Editing a minibinder against an Actinomycetes DUF3140 domain-containing protein

The target was a DUF3140 domain-containing protein from Actinomycetes.

Target sequence: MTSERVDPDGELLWEEFHRVVNMTSEELRVWLLTDASDEEAFRPGPSLGAAELGRKVLHVLGKRKVDLTDDDLATMRATIEFVEDHAEGPAEDDRRRHALMSVGHDPLRP

Starting binder: SEEEEARELAEYFVEPGGDPERMLSIIRELREEGMSFERIEELFEKFRRRREEYRERRERRRRRQ

Computed backbone of the complex, before any changes:
């Protein structure tokens, strides 16, 4: 059984994922639940897809490293890429900042 | 009581025009997972402030144009 061993790419991915996801699973869950109930009705324009990815992030956060599947690794990779793609931009782009929080990255956290 | 406190919290945090029963179901779900009312209130207030800051910044930019 080799599911306990994580290859070198998986280990680096795990470390970077947990660096970019700086919200607790508790915080992310509350954010996603309240975002869906209160603000989507008044948000014009297309979704950035962040809420769907954020729910997958929440699922990954509940797992031990040794229990991660290939789908979980893909989620971690997508999350890192999402944060990299959206971390740069005008400071006044509050939709971008809102989307970052939906994947577990609070840009206002010290 | 549990139900009374949950309803008070739901009514306090629901947005104008929103549905307090939907907010109540969110609070019940968090309670079932073991989150205290104090923690739920703390997170709701934190995230209300995040969303309010977004609205204020958008309005300020619109007025300055």
């Amino acid at each position: 059984m080799t599911s306990e061993r994580v290859d070198p790419d998986g280990e680096l991915l795990w470390e970077e994922f947990h660096r970019v996801v700086n919200m607790t699973s508790e915080e992310l869950r509350v954010w996603l639940l309240t975002d869906a109930s209160d603000e989507e009705a008044f948000r014009p324009g297309p979704s950035l897809g962040a809420a769907e990815l954020g729910r997958k992030v929440l699922h990954v956060l509940g797992k031990r490293k040794v229990d991660l599947t290939d789908d979980d690794l893909a989620t971690m990779r997508a999350t890192i890429e999402f944060v990299e793609d959206h971390a740069e931009g005008p400071a006044e782009d509050d939709r971008r900042r809102h989307a970052l929080m939906s994947v577990g990255h609070d840009p206002l956290r010290p | 009581s549990e139900e009374e406190e949950a309803r008070e919290l739901a009514e306090y945090f629901v947005e104008p025009g929103g549905d307090p029963e939907r907010m109540l179901s969110i609070i019940r779900e968090l309670r079932e997972e073991g989150m205290s009312f104090e923690r739920i209130e703390e997170l709701f207030e934190k995230f209300r402030r995040r969303r309010e800051e977004y609205r204020e910044r958008r309005e300020r930019r619109r007025r300055r144009q």

All structures and binding changes described here were predicted by computation, and none was measured.

The first variant was Arg22Tyr, in binder helix 2, where the arginine rested against target Ser37. Predicted affinity was conserved. The tyrosine kept that contact and added a hydrogen bond to the backbone of target Leu33, apparently for little net benefit. The starting binder remained the working design.

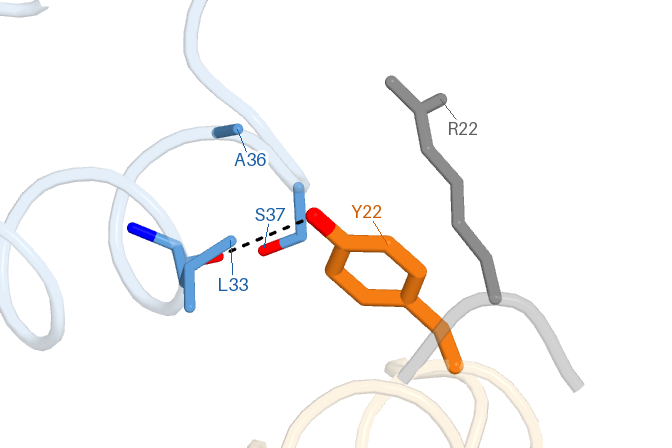
Arg22Tyr, with the old side chain in gray, the new one in orange, and target Leu33, Ala36 and Ser37 in blue. Throughout, dashed lines are the polar contacts of just the one model drawn; the text goes by what most predictions agree on, which may be fewer bonds.

Tyr54Glu, in binder helix 3, replaced a tyrosine that only grazed target Asp94. In terms of modelled binding, it was an improvement over the working design. The glutamate formed a salt bridge with target Arg97 and a hydrogen bond to target His98, which probably outweighed the cost of lying against the equally negative Asp94. Elsewhere, binder Glu29 came into contact with target Leu33. The edit became part of the working design.

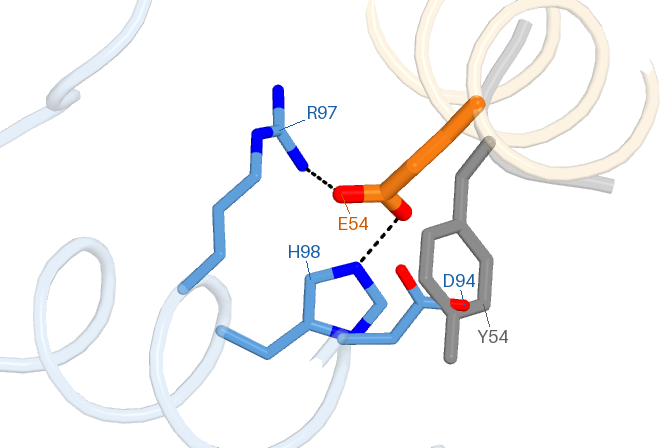
Tyr54Glu with target Asp94, Arg97 and His98, the old binder overlaid on the new pose.

Arg50Tyr changed a helix 3 arginine that paired with target Asp106 and leaned on target Leu108. The variant was predicted to bind neither more strongly nor more weakly than the working design, and was set aside. The tyrosine hydrogen-bonded to Asp106 and lay against target Met101, which looked like an even trade.

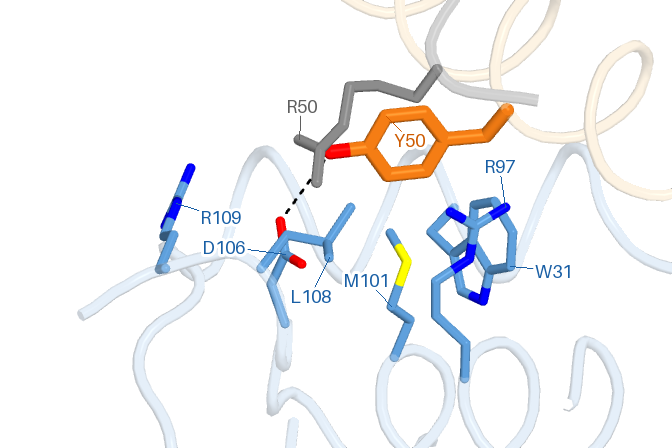
Arg50Tyr with target Trp31, Arg97, Met101, Asp106, Leu108 and Arg109.

Arg51Asn altered the next binder residue, which in the working design formed salt bridges with target Asp35 and Asp38. Per the model, the edit probably impaired recognition severely. The binder could not be placed reliably, so there were no new contacts to read. A short, neutral amide presumably could not stand in for a long, positive side chain beside these acids.

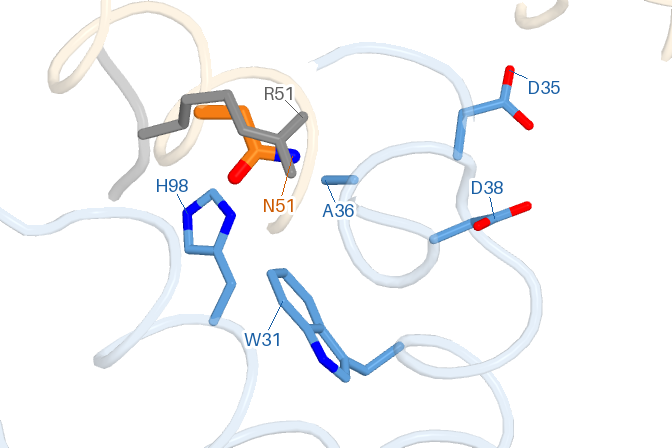
Arg51Asn with target Trp31, Asp35, Ala36, Asp38 and His98.

Arg51Glu reversed the charge of that same arginine, the partner of target Asp35 and Asp38. Computed affinity was lower than the working design's. The glutamate instead made a salt bridge with target Arg97 and a hydrogen bond to target His98, while binder Glu54 lost its own bond to His98. The two glutamates may have competed for one patch.

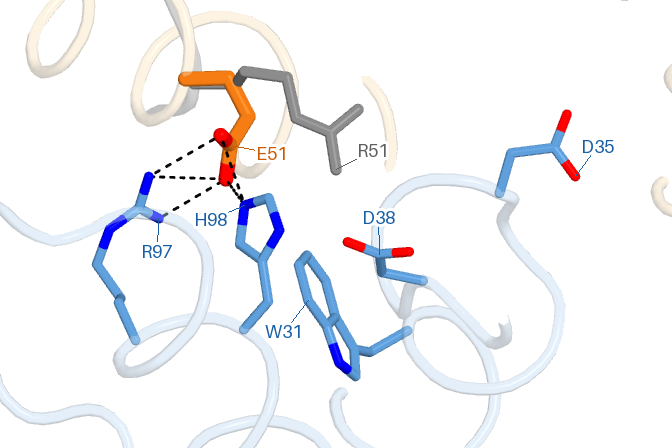
Arg51Glu with target Trp31, Asp35, Asp38, Arg97 and His98.

Met35His fell in the loop between binder helices 2 and 3, where the methionine lay across target Glu26 and Val30. With this edit, the modelled complex appeared far less stable than with the working design. No trustworthy arrangement of the pair emerged. A rigid, polar ring may have been a poor substitute for a flexible, greasy chain over Val30.

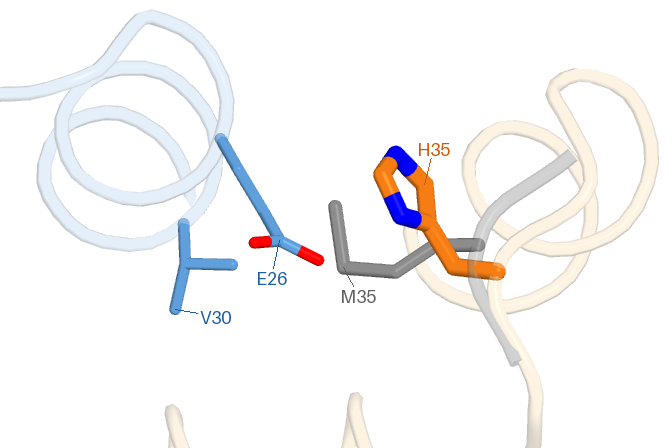
Met35His with target Glu26 and Val30.

Glu54Lys replaced the binder glutamate that engaged target Arg97 and His98 next to Asp94. Predicted affinity was compromised. The lysine only brushed Asp94 and Arg97, and binder Arg58 lost its salt bridge with Asp94. A positive charge probably suited the surroundings of Arg97 less well than a negative one.

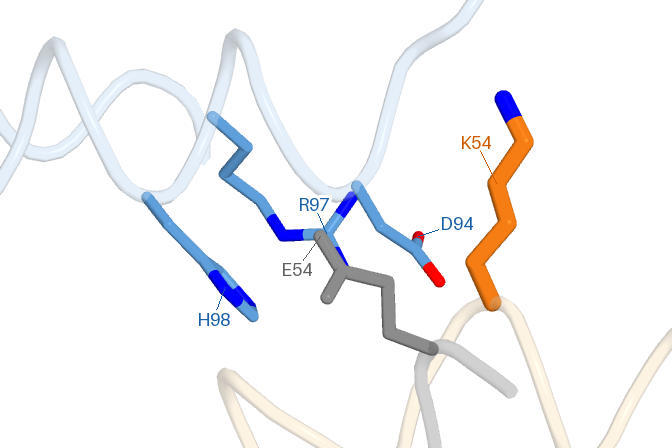
Glu54Lys with target Asp94, Arg97 and His98.

Met35Arg returned to the binder methionine covering target Glu26 and Val30. For predicted binding, it was a large step backward from the working design. The model gave no dependable placement. Arginine could in principle have paired with Glu26, so this result and the histidine one together suggested that nonpolar contact mattered more here.

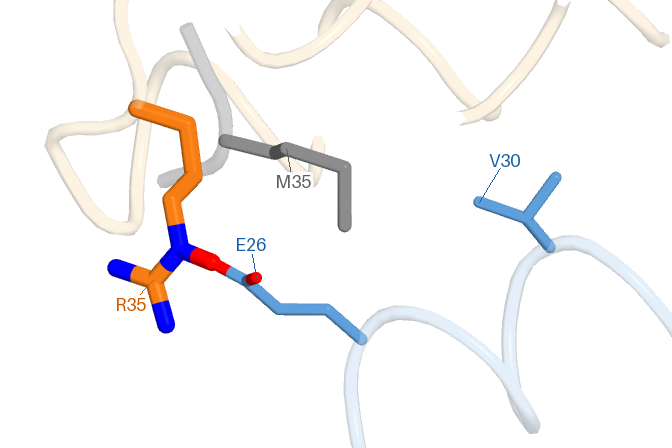
Met35Arg with target Glu26 and Val30.

Phe44Asp swapped out a helix 3 ring that sat against target Val30 and Thr34. The variant was predicted to be a far weaker binder than the working design. The aspartate hardly reached Val30, and binder Leu30 lost contact with target Val30 and Leu33. Putting a small, charged group there likely loosened the surrounding hydrophobic cluster.

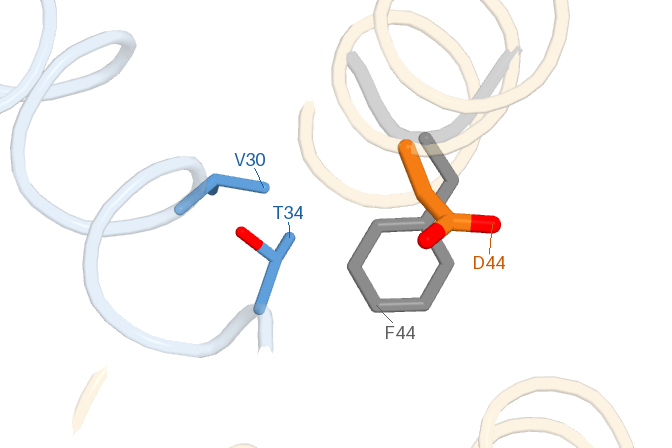
Phe44Asp with target Val30 and Thr34.

Glu54Arg was another edit of the binder glutamate bonded to target Arg97 and His98. According to the model, it probably impaired recognition. The arginine made a salt bridge with target Asp94, but the bonds to Arg97 and His98 were gone, along with some packing elsewhere. As with lysine, the inference was that those two were the more valuable partners for this position.

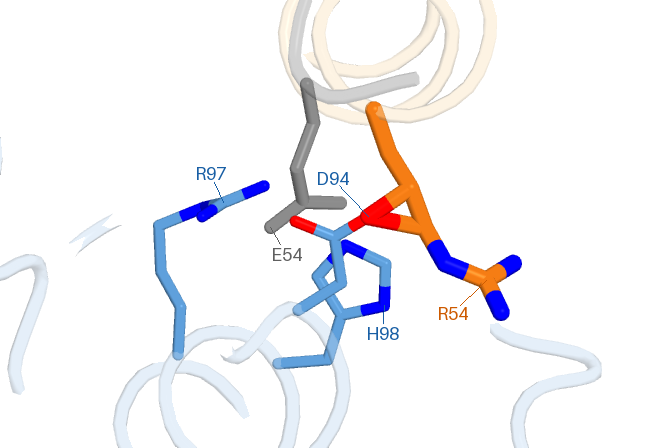
Glu54Arg with target Asp94, Arg97 and His98, the old binder overlaid on the new pose.

Arg51Gln put a neutral amide in place of the binder arginine that bridged target Asp35 and Asp38. Expected affinity was far lower than the working design's. The glutamine made only glancing contact with target Ala36. Asparagine, glutamate and glutamine all removed the positive charge, the likeliest common cause, and glutamate's alternative partners may have softened its loss.

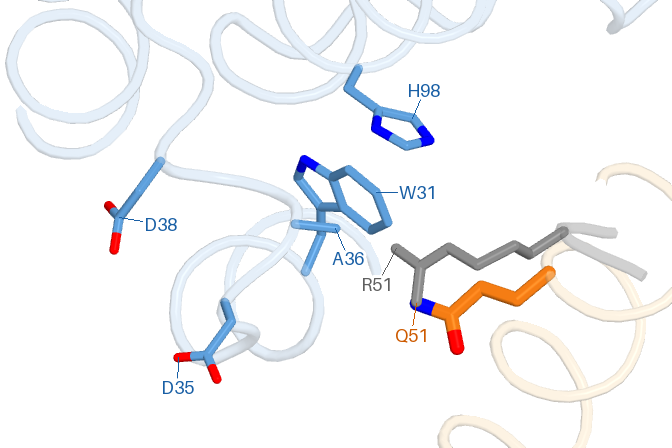
Arg51Gln with target Trp31, Asp35, Ala36, Asp38 and His98.

Phe47Trp enlarged a helix 3 ring nestled among target Glu27, Val30, Trp31 and Met101. The computed complex appeared about as stable as the working design's, and the edit was not kept. Tryptophan preserved those contacts, reached target Met23 and hydrogen-bonded to the Glu27 backbone, while binder Arg51 lost its bridge to target Asp38. The site seemed to accept either aromatic ring.

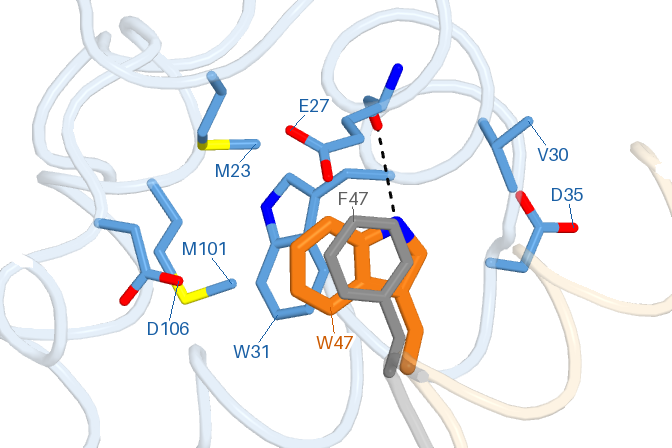
Phe47Trp with target Met23, Glu27, Val30, Trp31, Asp35, Met101 and Asp106.

Leu30Arg changed a helix 2 leucine tucked against target Arg29, Val30 and Leu33. Predicted affinity was badly compromised. The binder's position on the target was too uncertain to interpret. Plausibly, the edit both forced a charge into a nonpolar patch and set it beside the positive Arg29.

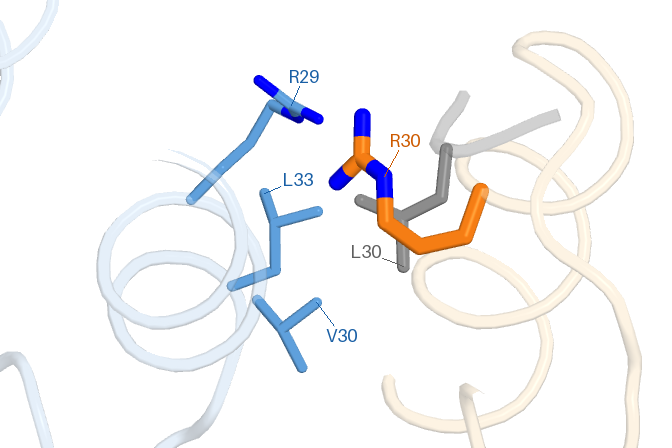
Leu30Arg with target Arg29, Val30 and Leu33.

Leu43Ile exchanged a helix 3 leucine, in contact with target Glu26, Glu27 and Val30, for its isomer. In modelled binding, this improved on the working design. Isoleucine touched the same residues, while binder Arg57 gained contact with target Glu92 and binder Arg51 lost its bridge to target Asp38. These contacts did not clearly explain the gain, though branching nearer the backbone may have fitted the surface better. The edit joined Tyr54Glu in the working design.

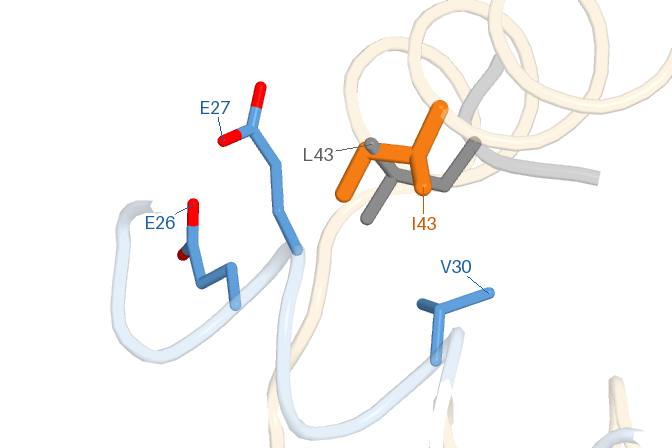
Leu43Ile with target Glu26, Glu27 and Val30.

Arg50Tyr was then tried on this updated binder, where the arginine paired with target Asp106, touched target Leu108 and sat near the like charge of target Arg97. Predicted binding was neither stronger nor weaker, so the arginine stayed. The tyrosine lay against target Met101, this time without a hydrogen bond to Asp106. New packing and reduced repulsion may have offset the lost salt bridge.

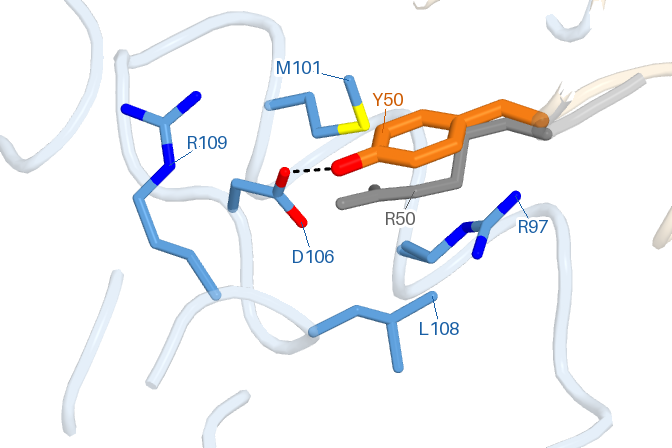
Arg50Tyr with target Arg97, Met101, Asp106, Leu108 and Arg109.

Lys46Asn replaced a helix 3 lysine that formed salt bridges with target Glu27 and Asp106. Per the model, recognition was probably much impaired. The asparagine scarcely met Glu27, and binder Glu33 and Arg50 lost packing against target Arg29 and Leu108, respectively. It likely lacked both the reach and the charge to link the two acids.

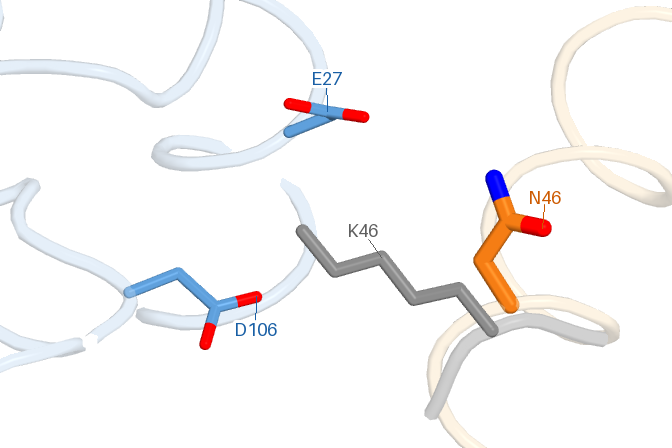
Lys46Asn with target Glu27 and Asp106.

The best design overall was Leu43Ile + Tyr54Glu, which was predicted to bind far better than the starting binder and had a confidently modelled interface.

Final binder: SEEEEARELAEYFVEPGGDPERMLSIIRELREEGMSFERIEEIFEKFRRRREEERERRERRRRRQ

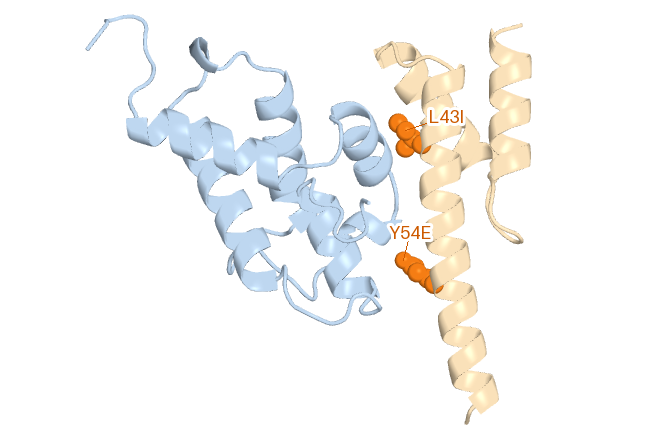
The whole final complex, with the target in pale blue, the binder in pale orange, and the Leu43Ile + Tyr54Glu side chains as orange spheres.

Taken together, the predictions favored a binder that covered target Val30 and its neighbors with nonpolar side chains: Leu30, Met35, Ile43, Phe44 and an aromatic ring at 47. Isoleucine did better than leucine at binder position 43, while the polar or charged replacements tried at 30, 35 and 44 were very costly.

Around that core, they favored matched charges: binder Lys46 between target Glu27 and Asp106, and binder Glu54 facing target Arg97 and His98. Arginine was also preferred at binder position 51, although its salt bridges varied between models and did not appear in the final one. Binder positions 22 and 50 accepted either arginine or tyrosine. The changes to avoid, by these predictions, were adding polarity to the core, removing the positive charge at 46 or 51, and introducing one at 54.